The target is the chromosome partitioning protein ParB.

Target sequence: MRKQYHFRTVGPDVLVWDAHRLIRLSKSIPPAPVDLRAIAELDENWWFRDGALPTPRALAAHMALVAQADLAFPILLCAEGRVMDGMHRLVKALLDGKTQISAIRFAVTPTPDFINVAAEDLPYPDEDI

Starting binder sequence: MPEWQRILERLVEDSPDPAALARSMLRMVRMFLRANGGEGPYASDFRDMERFIERLLREAEAQ

Predicted structure:
Amino acid sequence: MRKQYHFRTVGPDVLVWDAHRLIRLSKSIPPAPVDLRAIAELDENWWFRDGALPTPRALAAHMALVAQADLAFPILLCAEGRVMDGMHRLVKALLDGKTQISAIRFAVTPTPDFINVAAEDLPYPDEDI
Amino acid sequence: MPEWQRILERLVEDSPDPAALARSMLRMVRMFLRANGGEGPYASDFRDMERFIERLLREAEAQ
Repeated sequence: MRKQYHFRTVGPDVLVWDAHRLIRLSKSIPPAPVDLRAIAELDENWWFRDGALPTPRALAAHMALVAQADLAFPILLCAEGRVMDGMHRLVKALLDGKTQISAIRFAVTPTPDFINVAAEDLPYPDEDI
Repeated sequence: MPEWQRILERLVEDSPDPAALARSMLRMVRMFLRANGGEGPYASDFRDMERFIERLLREAEAQ
């Protein structure tokens, strides 16, 4: 599995979570349907925020990931209902005309794995987790 | 041909339902354009992308 990170800006800090850890923590939580209208990120500049360049190549890469997304896997939401993992699945559901998506919502938002670590400085070990 | 065009062509060609995928791609680029107000330094590039996807859709529907 490819190593992925979720980034969130809170005041002056950028919080970082290891997506594999979030998935592991989520396994004890039953999924439930969530209305797509409750997912704020569908109306936000999610992929191209914080200096990311919105090039055609970048968008085409996201289109490929949306096409490959598997809706059998629930998305992950923090305690406040914000997306922590599964944005490509979410966009796929929207584009397919769905009104709901299977989601796992943490009762308490997990603590970040890193704070103020740039993406290029995060660990990408050769060993898969 | 630009690399992003090759990526999109391959996605459509390899799809079990090329027209459905092209429609999904078109909705996605239009969603991005609306979120950015259709303006900004990349708007021309994404309008080119939209036109290219519209061509892919027409070709897929003609199959």

All structures and binding effects here are computed rather than measured, so they may not hold in a real experiment.

The first design carries p.Leu21Met, and computed binding goes up. In the binder's second helix, Leu21 only grazes target Ala67, and methionine does the same. Nearby, binder Met28 trades target His62 for Val91, and binder Asn36 gains a hydrogen bond to target Asn45. The gain may come from these adjustments, since little changes at the mutated site. This design becomes the current lead.

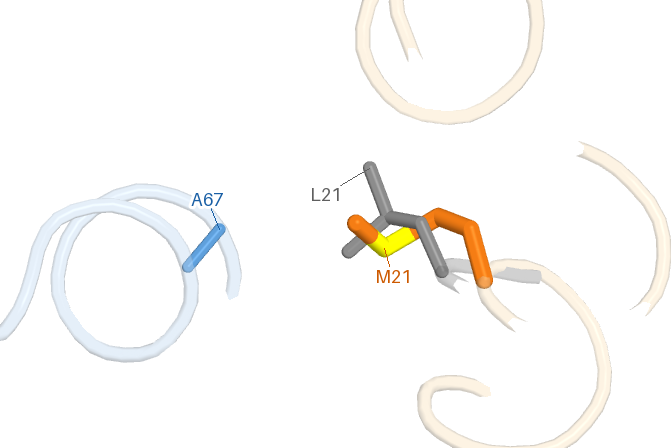
The p.Leu21Met site beside target Ala67, with the old side chain in gray, the new one in orange and target residues in blue. Each close-up shows one of several predicted models, with close polar atoms joined by dashes; the discussion ignores those that don't recur across predictions.

The pair p.Leu8Asn/p.Asp45Asn is predicted to diminish binding sharply. Leu8, in the binder's first helix, rests against target Ala60, whereas asparagine only brushes Ala60 and Met63. Binder position 45, in the third helix, stays on target Pro56, but the Val91 contact and hydrogen bond just gained disappear. A polar amide facing a nonpolar surface is a plausible cause, though the two mutations are not tested apart.

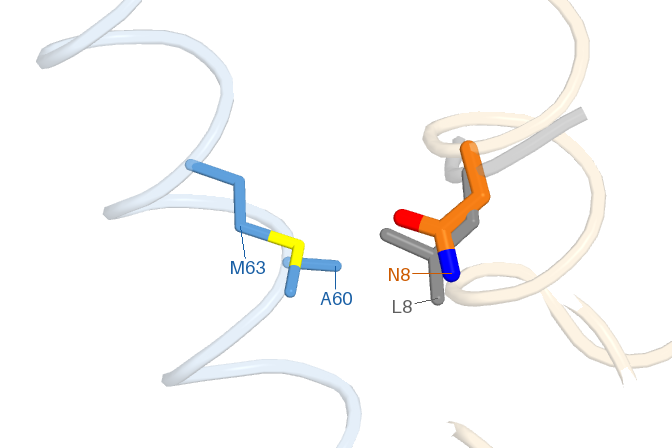
The p.Leu8Asn site with target Ala60 and Met63.

With p.Met25Trp/p.Tyr42Glu, the binder is far less likely to bind, by the model. In the current lead, its second-helix Met25 lies against target Met63, and its loop residue Tyr42 covers target Leu53 and Pro54. The mutant cannot be placed reliably, so there are no new contacts to read. A rigid indole may crowd the first site, or a carboxylate may be a poor substitute for the ring at the second.

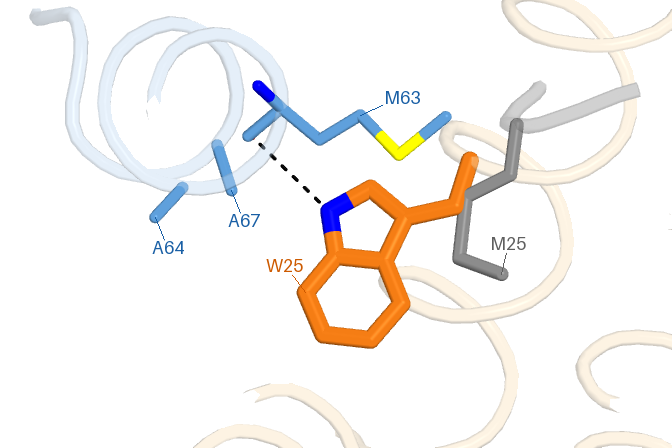
The p.Met25Trp site with target Met63, Ala64 and Ala67.

Computed binding goes down steeply for p.Phe46Glu/p.Met49Ile. Both positions are in the binder's third helix, where Phe46 spreads across target Phe48, Pro54, Thr55, Pro56 and Leu59, and Met49 reaches Pro56, Leu59, Ala60 and Met63. Again no dependable bound arrangement emerges. Burying a charge in this largely hydrophobic patch should be costly, and the shorter, branched isoleucine may add to the problem.

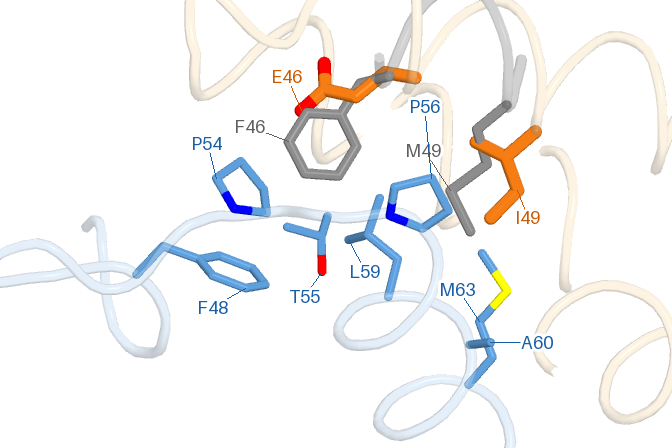
The p.Phe46Glu/p.Met49Ile sites with target Phe48, Pro54, Thr55, Pro56, Leu59, Ala60 and Met63.

Next, p.Met21Val/p.Arg27Tyr is predicted to be severely damaging. Binder Met21 has only its light contact with target Ala67, while Arg27, on the same helix, lies along target Leu95 and hydrogen bonds to its backbone. The mutant's placement is too uncertain to interpret. Tyrosine may be unable to mimic arginine's flexible reach, and valine is less comfortable in a helix than methionine, so either could be responsible.

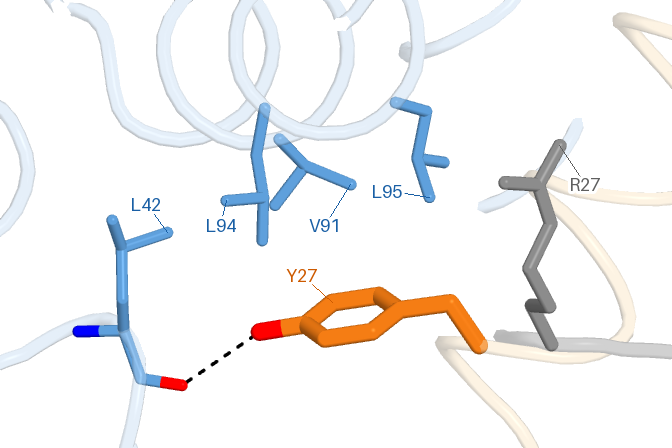
The p.Arg27Tyr site with target Leu42, Val91, Leu94 and Leu95.

The single mutation p.Val29Leu outperforms the current lead in silico. Val29, in the binder's second helix, sits against target Leu59, and leucine makes only glancing contact with Leu59 and Met63. Elsewhere, binder Tyr42 picks up target Thr55 and Pro56, while binder Met49 lets go of Met63. The local contacts do not explain the gain, which may reflect leucine's greater helix propensity or a resettling of its neighbors. Leu29 is carried forward along with Met21.

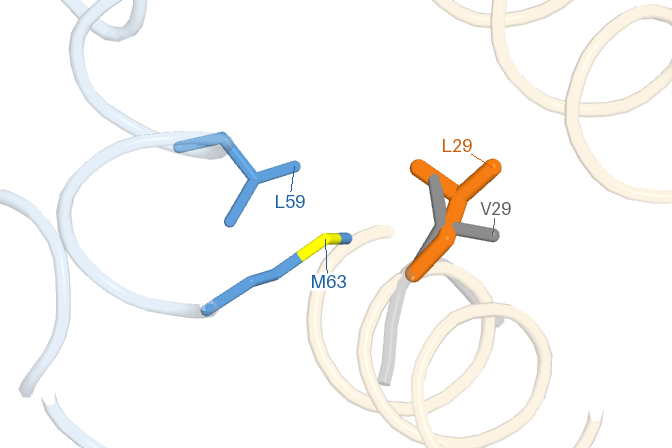
The p.Val29Leu site with target Leu59 and Met63.

The combination p.Leu8Phe/p.Leu11Gln underperforms by a wide margin in silico. On the binder's first helix, Phe8 adds target Met63 to the existing Ala60 contact, while Gln11 keeps Ala64 but loses Met63. Binder Glu3 gains a salt bridge to target Arg57, yet binder Trp4, Arg27 and Phe32 part from target Pro56, Leu95 and Trp47, respectively. Such scattered losses suggest that the larger ring, the polar glutamine or both disturb how the binder sits.

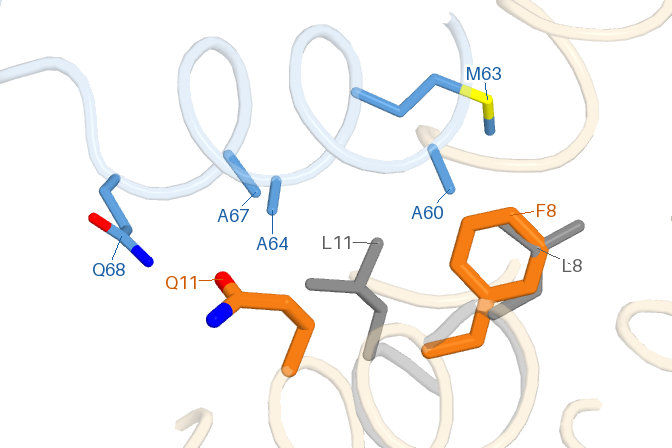
The p.Leu8Phe/p.Leu11Gln sites with target Ala60, Met63, Ala64, Ala67 and Gln68.

For p.Asn36Asp/p.Phe46Met, computed binding goes down. Aspartate at the end of the binder's second helix loses the hydrogen bond that Asn36 makes to target Asn45. Binder Met46 keeps target Pro54 and Leu59 but gives up Thr55 and Pro56, and binder Tyr42 also leaves Pro56. Methionine is hydrophobic but probably cannot cover this surface as a flat ring does, although the lost hydrogen bond may matter too.

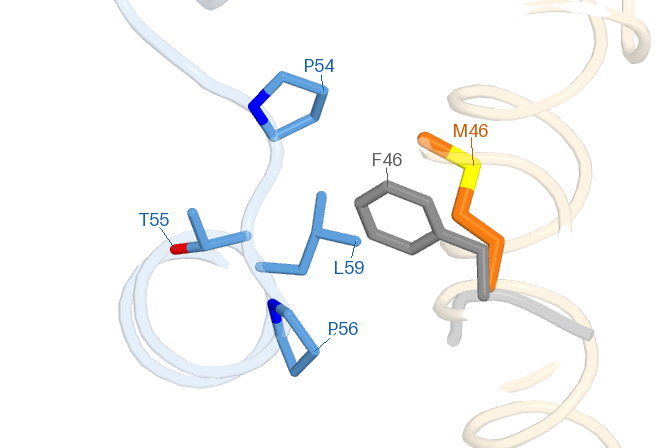
The p.Phe46Met site with target Pro54, Thr55, Pro56 and Leu59.

Introducing p.Met28Trp/p.Ala35Leu into the second helix is predicted to diminish binding. Binder Met28 nestles among target Trp47, Met63, Val66, Val91 and Leu95, and tryptophan adds Leu59 and His62 while losing Val66. Binder Leu35 meets target Asp43, where alanine met Asn45. Binder Arg27 and Phe32 also lose their contacts with target Leu95 and Trp47, respectively, so the extra bulk at one or both sites may be displacing useful neighbors.

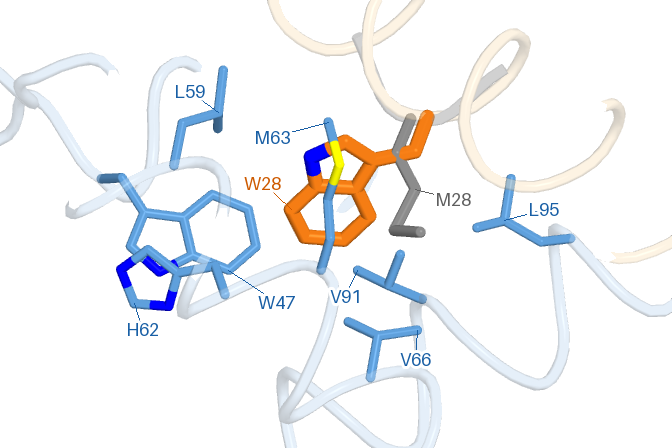
The p.Met28Trp site with target Trp47, Leu59, His62, Met63, Val66, Val91 and Leu95.

The mutations p.Leu8Ala/p.Ala35Gly leave the binder much less likely to bind, by the model. Ala8 no longer reaches target Ala60, Gly35 drops the contact with target Asn45, and binder Asn36 loses its hydrogen bond to that same residue. Both mutations remove nonpolar surface, and glycine may loosen the helix as well. Polar, larger and smaller replacements for Leu8 have now all fared poorly, though always alongside another mutation.

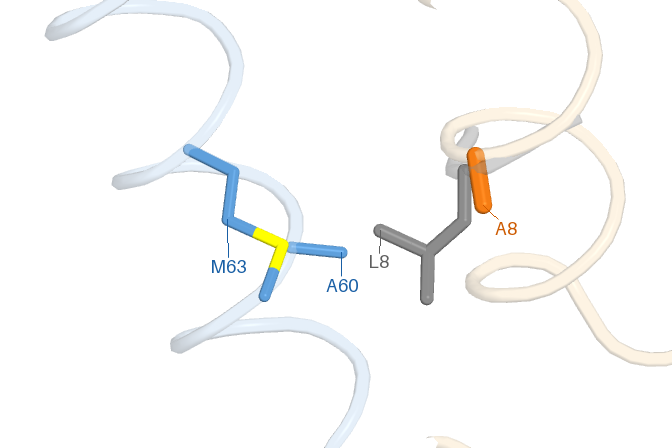
The p.Leu8Ala site with target Ala60 and Met63.

On its own, p.Ala35Arg is predicted to be damaging. The binder's alanine tucks against target Asn45, whereas arginine lies along target Asp43 and Glu44 and hydrogen bonds to the Asp43 backbone. A positive charge looks attractive beside these acidic residues, but no salt bridge appears. Like leucine and glycine, arginine forfeits the Asn45 contact, which suggests that the close fit of a methyl group is worth more here.

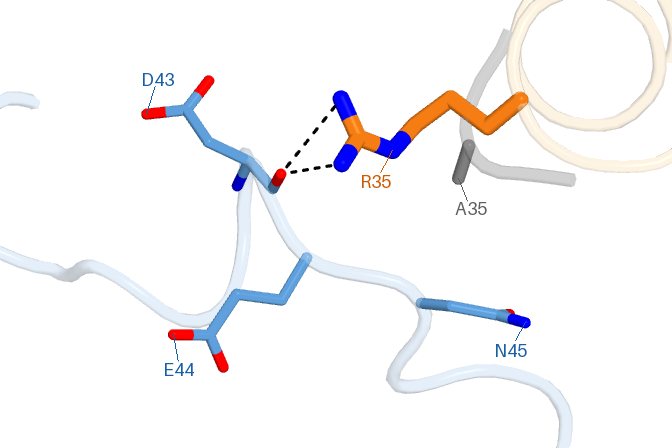
The p.Ala35Arg site with target Asp43, Glu44 and Asn45.

Computed binding drops heavily with p.Glu3Asp/p.Ile53Val. Near the start of the binder, Asp3 keeps the contact with target Arg57 and adds a salt bridge. In the third helix, Val53 loses isoleucine's faint contact with target Met63, and binder Asn36 again loses its hydrogen bond to target Asn45. These changes hardly account for so large a drop, but both new residues are poorer helix formers, and valine may leave a gap in the binder's core.

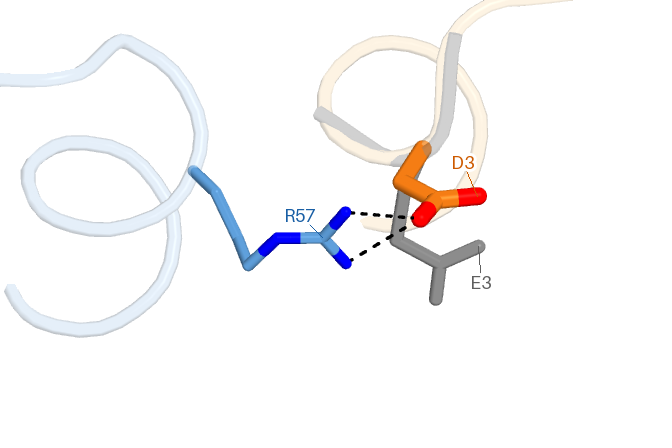
The p.Glu3Asp site with target Arg57.

The pair p.Ala20His/p.Asp45Glu is predicted to boost binding. Ala20, early in the binder's second helix, has no lasting contact with the target, while histidine reaches target Asp96 and forms a hydrogen bond. Binder Glu45 stays against target Pro56, as aspartate did. Around target Leu95, binder Ser24 gains a contact and binder Arg27 loses its backbone hydrogen bond. The new bond to Asp96 could explain the gain, but so could glutamate's better fit to a helix. Both mutations join the current lead.

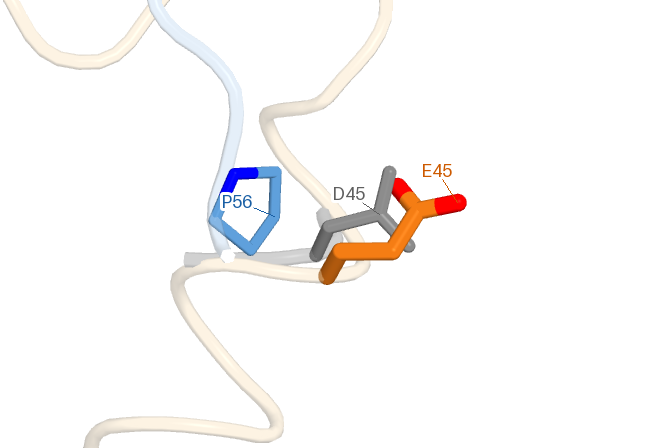
The p.Asp45Glu site with target Pro56.

Tried in this new background, p.Ala35Arg underperforms in silico. Arginine now hydrogen bonds to the backbone of target Leu42 and Glu44 and leans on Asp43. It again gives up alanine's contact with target Asn45, and binder Phe32 separates from target Trp47. The added hydrogen bonds apparently do not repay the loss of close packing.

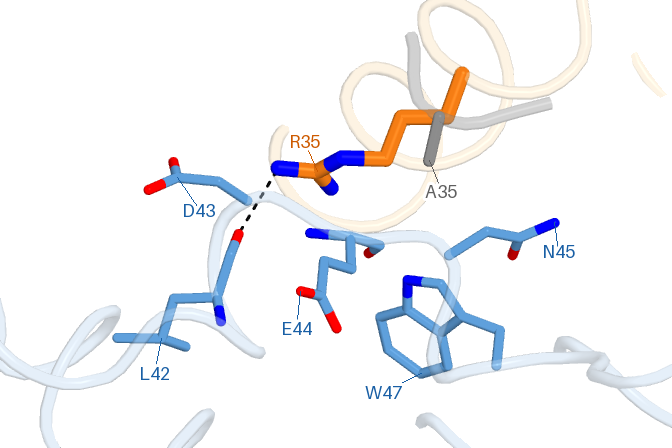
The p.Ala35Arg site with target Leu42, Asp43, Glu44, Asn45 and Trp47.

With p.Ala35Arg/p.Glu39Ala, computed binding also falls below that of the current lead. Binder position 39 is in a loop and stays clear of the target with either side chain. Arg35 makes the same backbone hydrogen bonds, and binder Phe32 is again parted from target Trp47. Neither removing the nearby negative charge nor new contacts from binder Met49 to target Ala60 and Met63 appear to make up for the arginine.

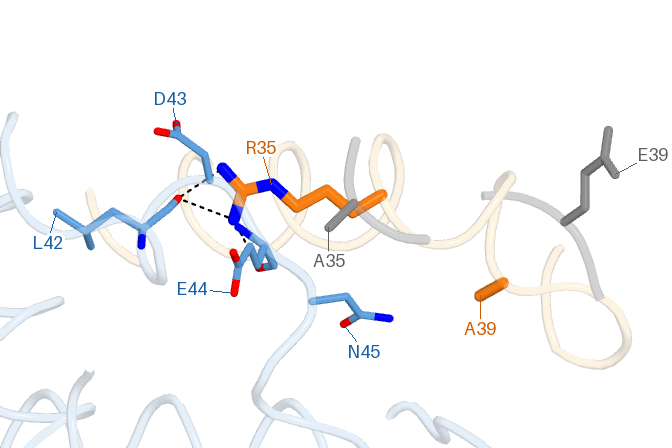
The p.Ala35Arg/p.Glu39Ala sites with target Leu42, Asp43, Glu44 and Asn45.

The mutation p.Phe32Val makes the binder less likely to bind, by the model. From the second helix, Phe32 spans target Trp47, Phe48, Pro54 and Leu59. Valine keeps the others but falls short of Pro54, and binder Tyr42 loses target Pro56. Although binder Leu29 and Met49 gain contact with target Leu59, the smaller side chain probably leaves this aromatic-lined site underfilled.

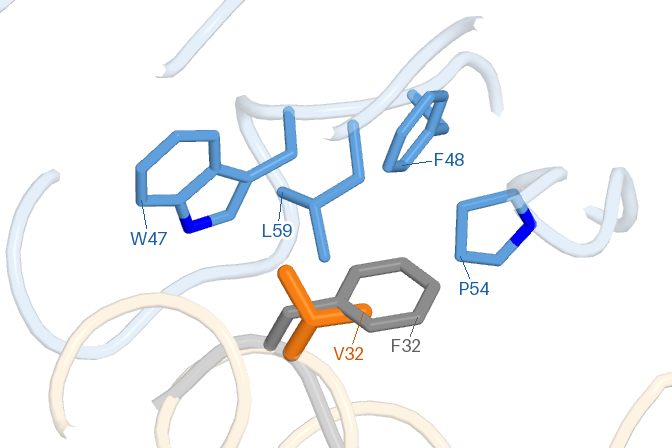
The p.Phe32Val site with target Trp47, Phe48, Pro54 and Leu59.

The best design overall carries p.Ala20His/p.Leu21Met/p.Val29Leu/p.Asp45Glu. It far outperforms the starting binder in silico, and its interface is modelled with confidence.

Its sequence is: MPEWQRILERLVEDSPDPAHMARSMLRMLRMFLRANGGEGPYASEFRDMERFIERLLREAEAQ

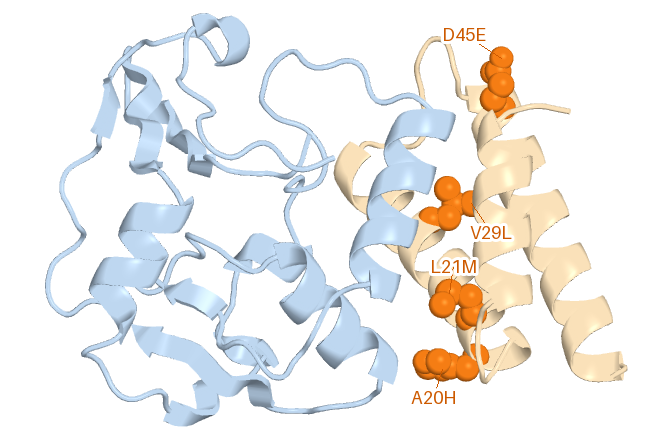
The final complex, with the target in pale blue, the binder in pale orange and the side chains that differ from the start as orange spheres.

The predictions favor a binder that covers ParB's hydrophobic surface with closely fitted side chains. Binder Met28 fills the site lined by target Trp47, Met63, Val66, Val91 and Leu95, while the rings of binder Phe32, Tyr42 and Phe46 cover target Trp47, Phe48 and the stretch from Leu53 to Leu59. Medium-sized nonpolar residues, namely binder Leu8, Leu11 and Met25, suit target Ala60, Met63 and Ala64. Single mutations support methionine at binder position 21, leucine at 29, phenylalanine at 32 and alanine at 35, while the other preferences rest on paired changes.

At the rim, the favored design has hydrogen bonds from binder His20 to target Asp96 and from binder Asn36 to target Asn45, with Glu45 of the binder against target Pro56. The predictions argue against polar or charged groups on the hydrophobic face, shrinking the aromatic anchors, and adding bulk at position 35 or, less certainly, at 25 and 28. An extra salt bridge or hydrogen bond is not expected to help if it comes at the cost of that packing.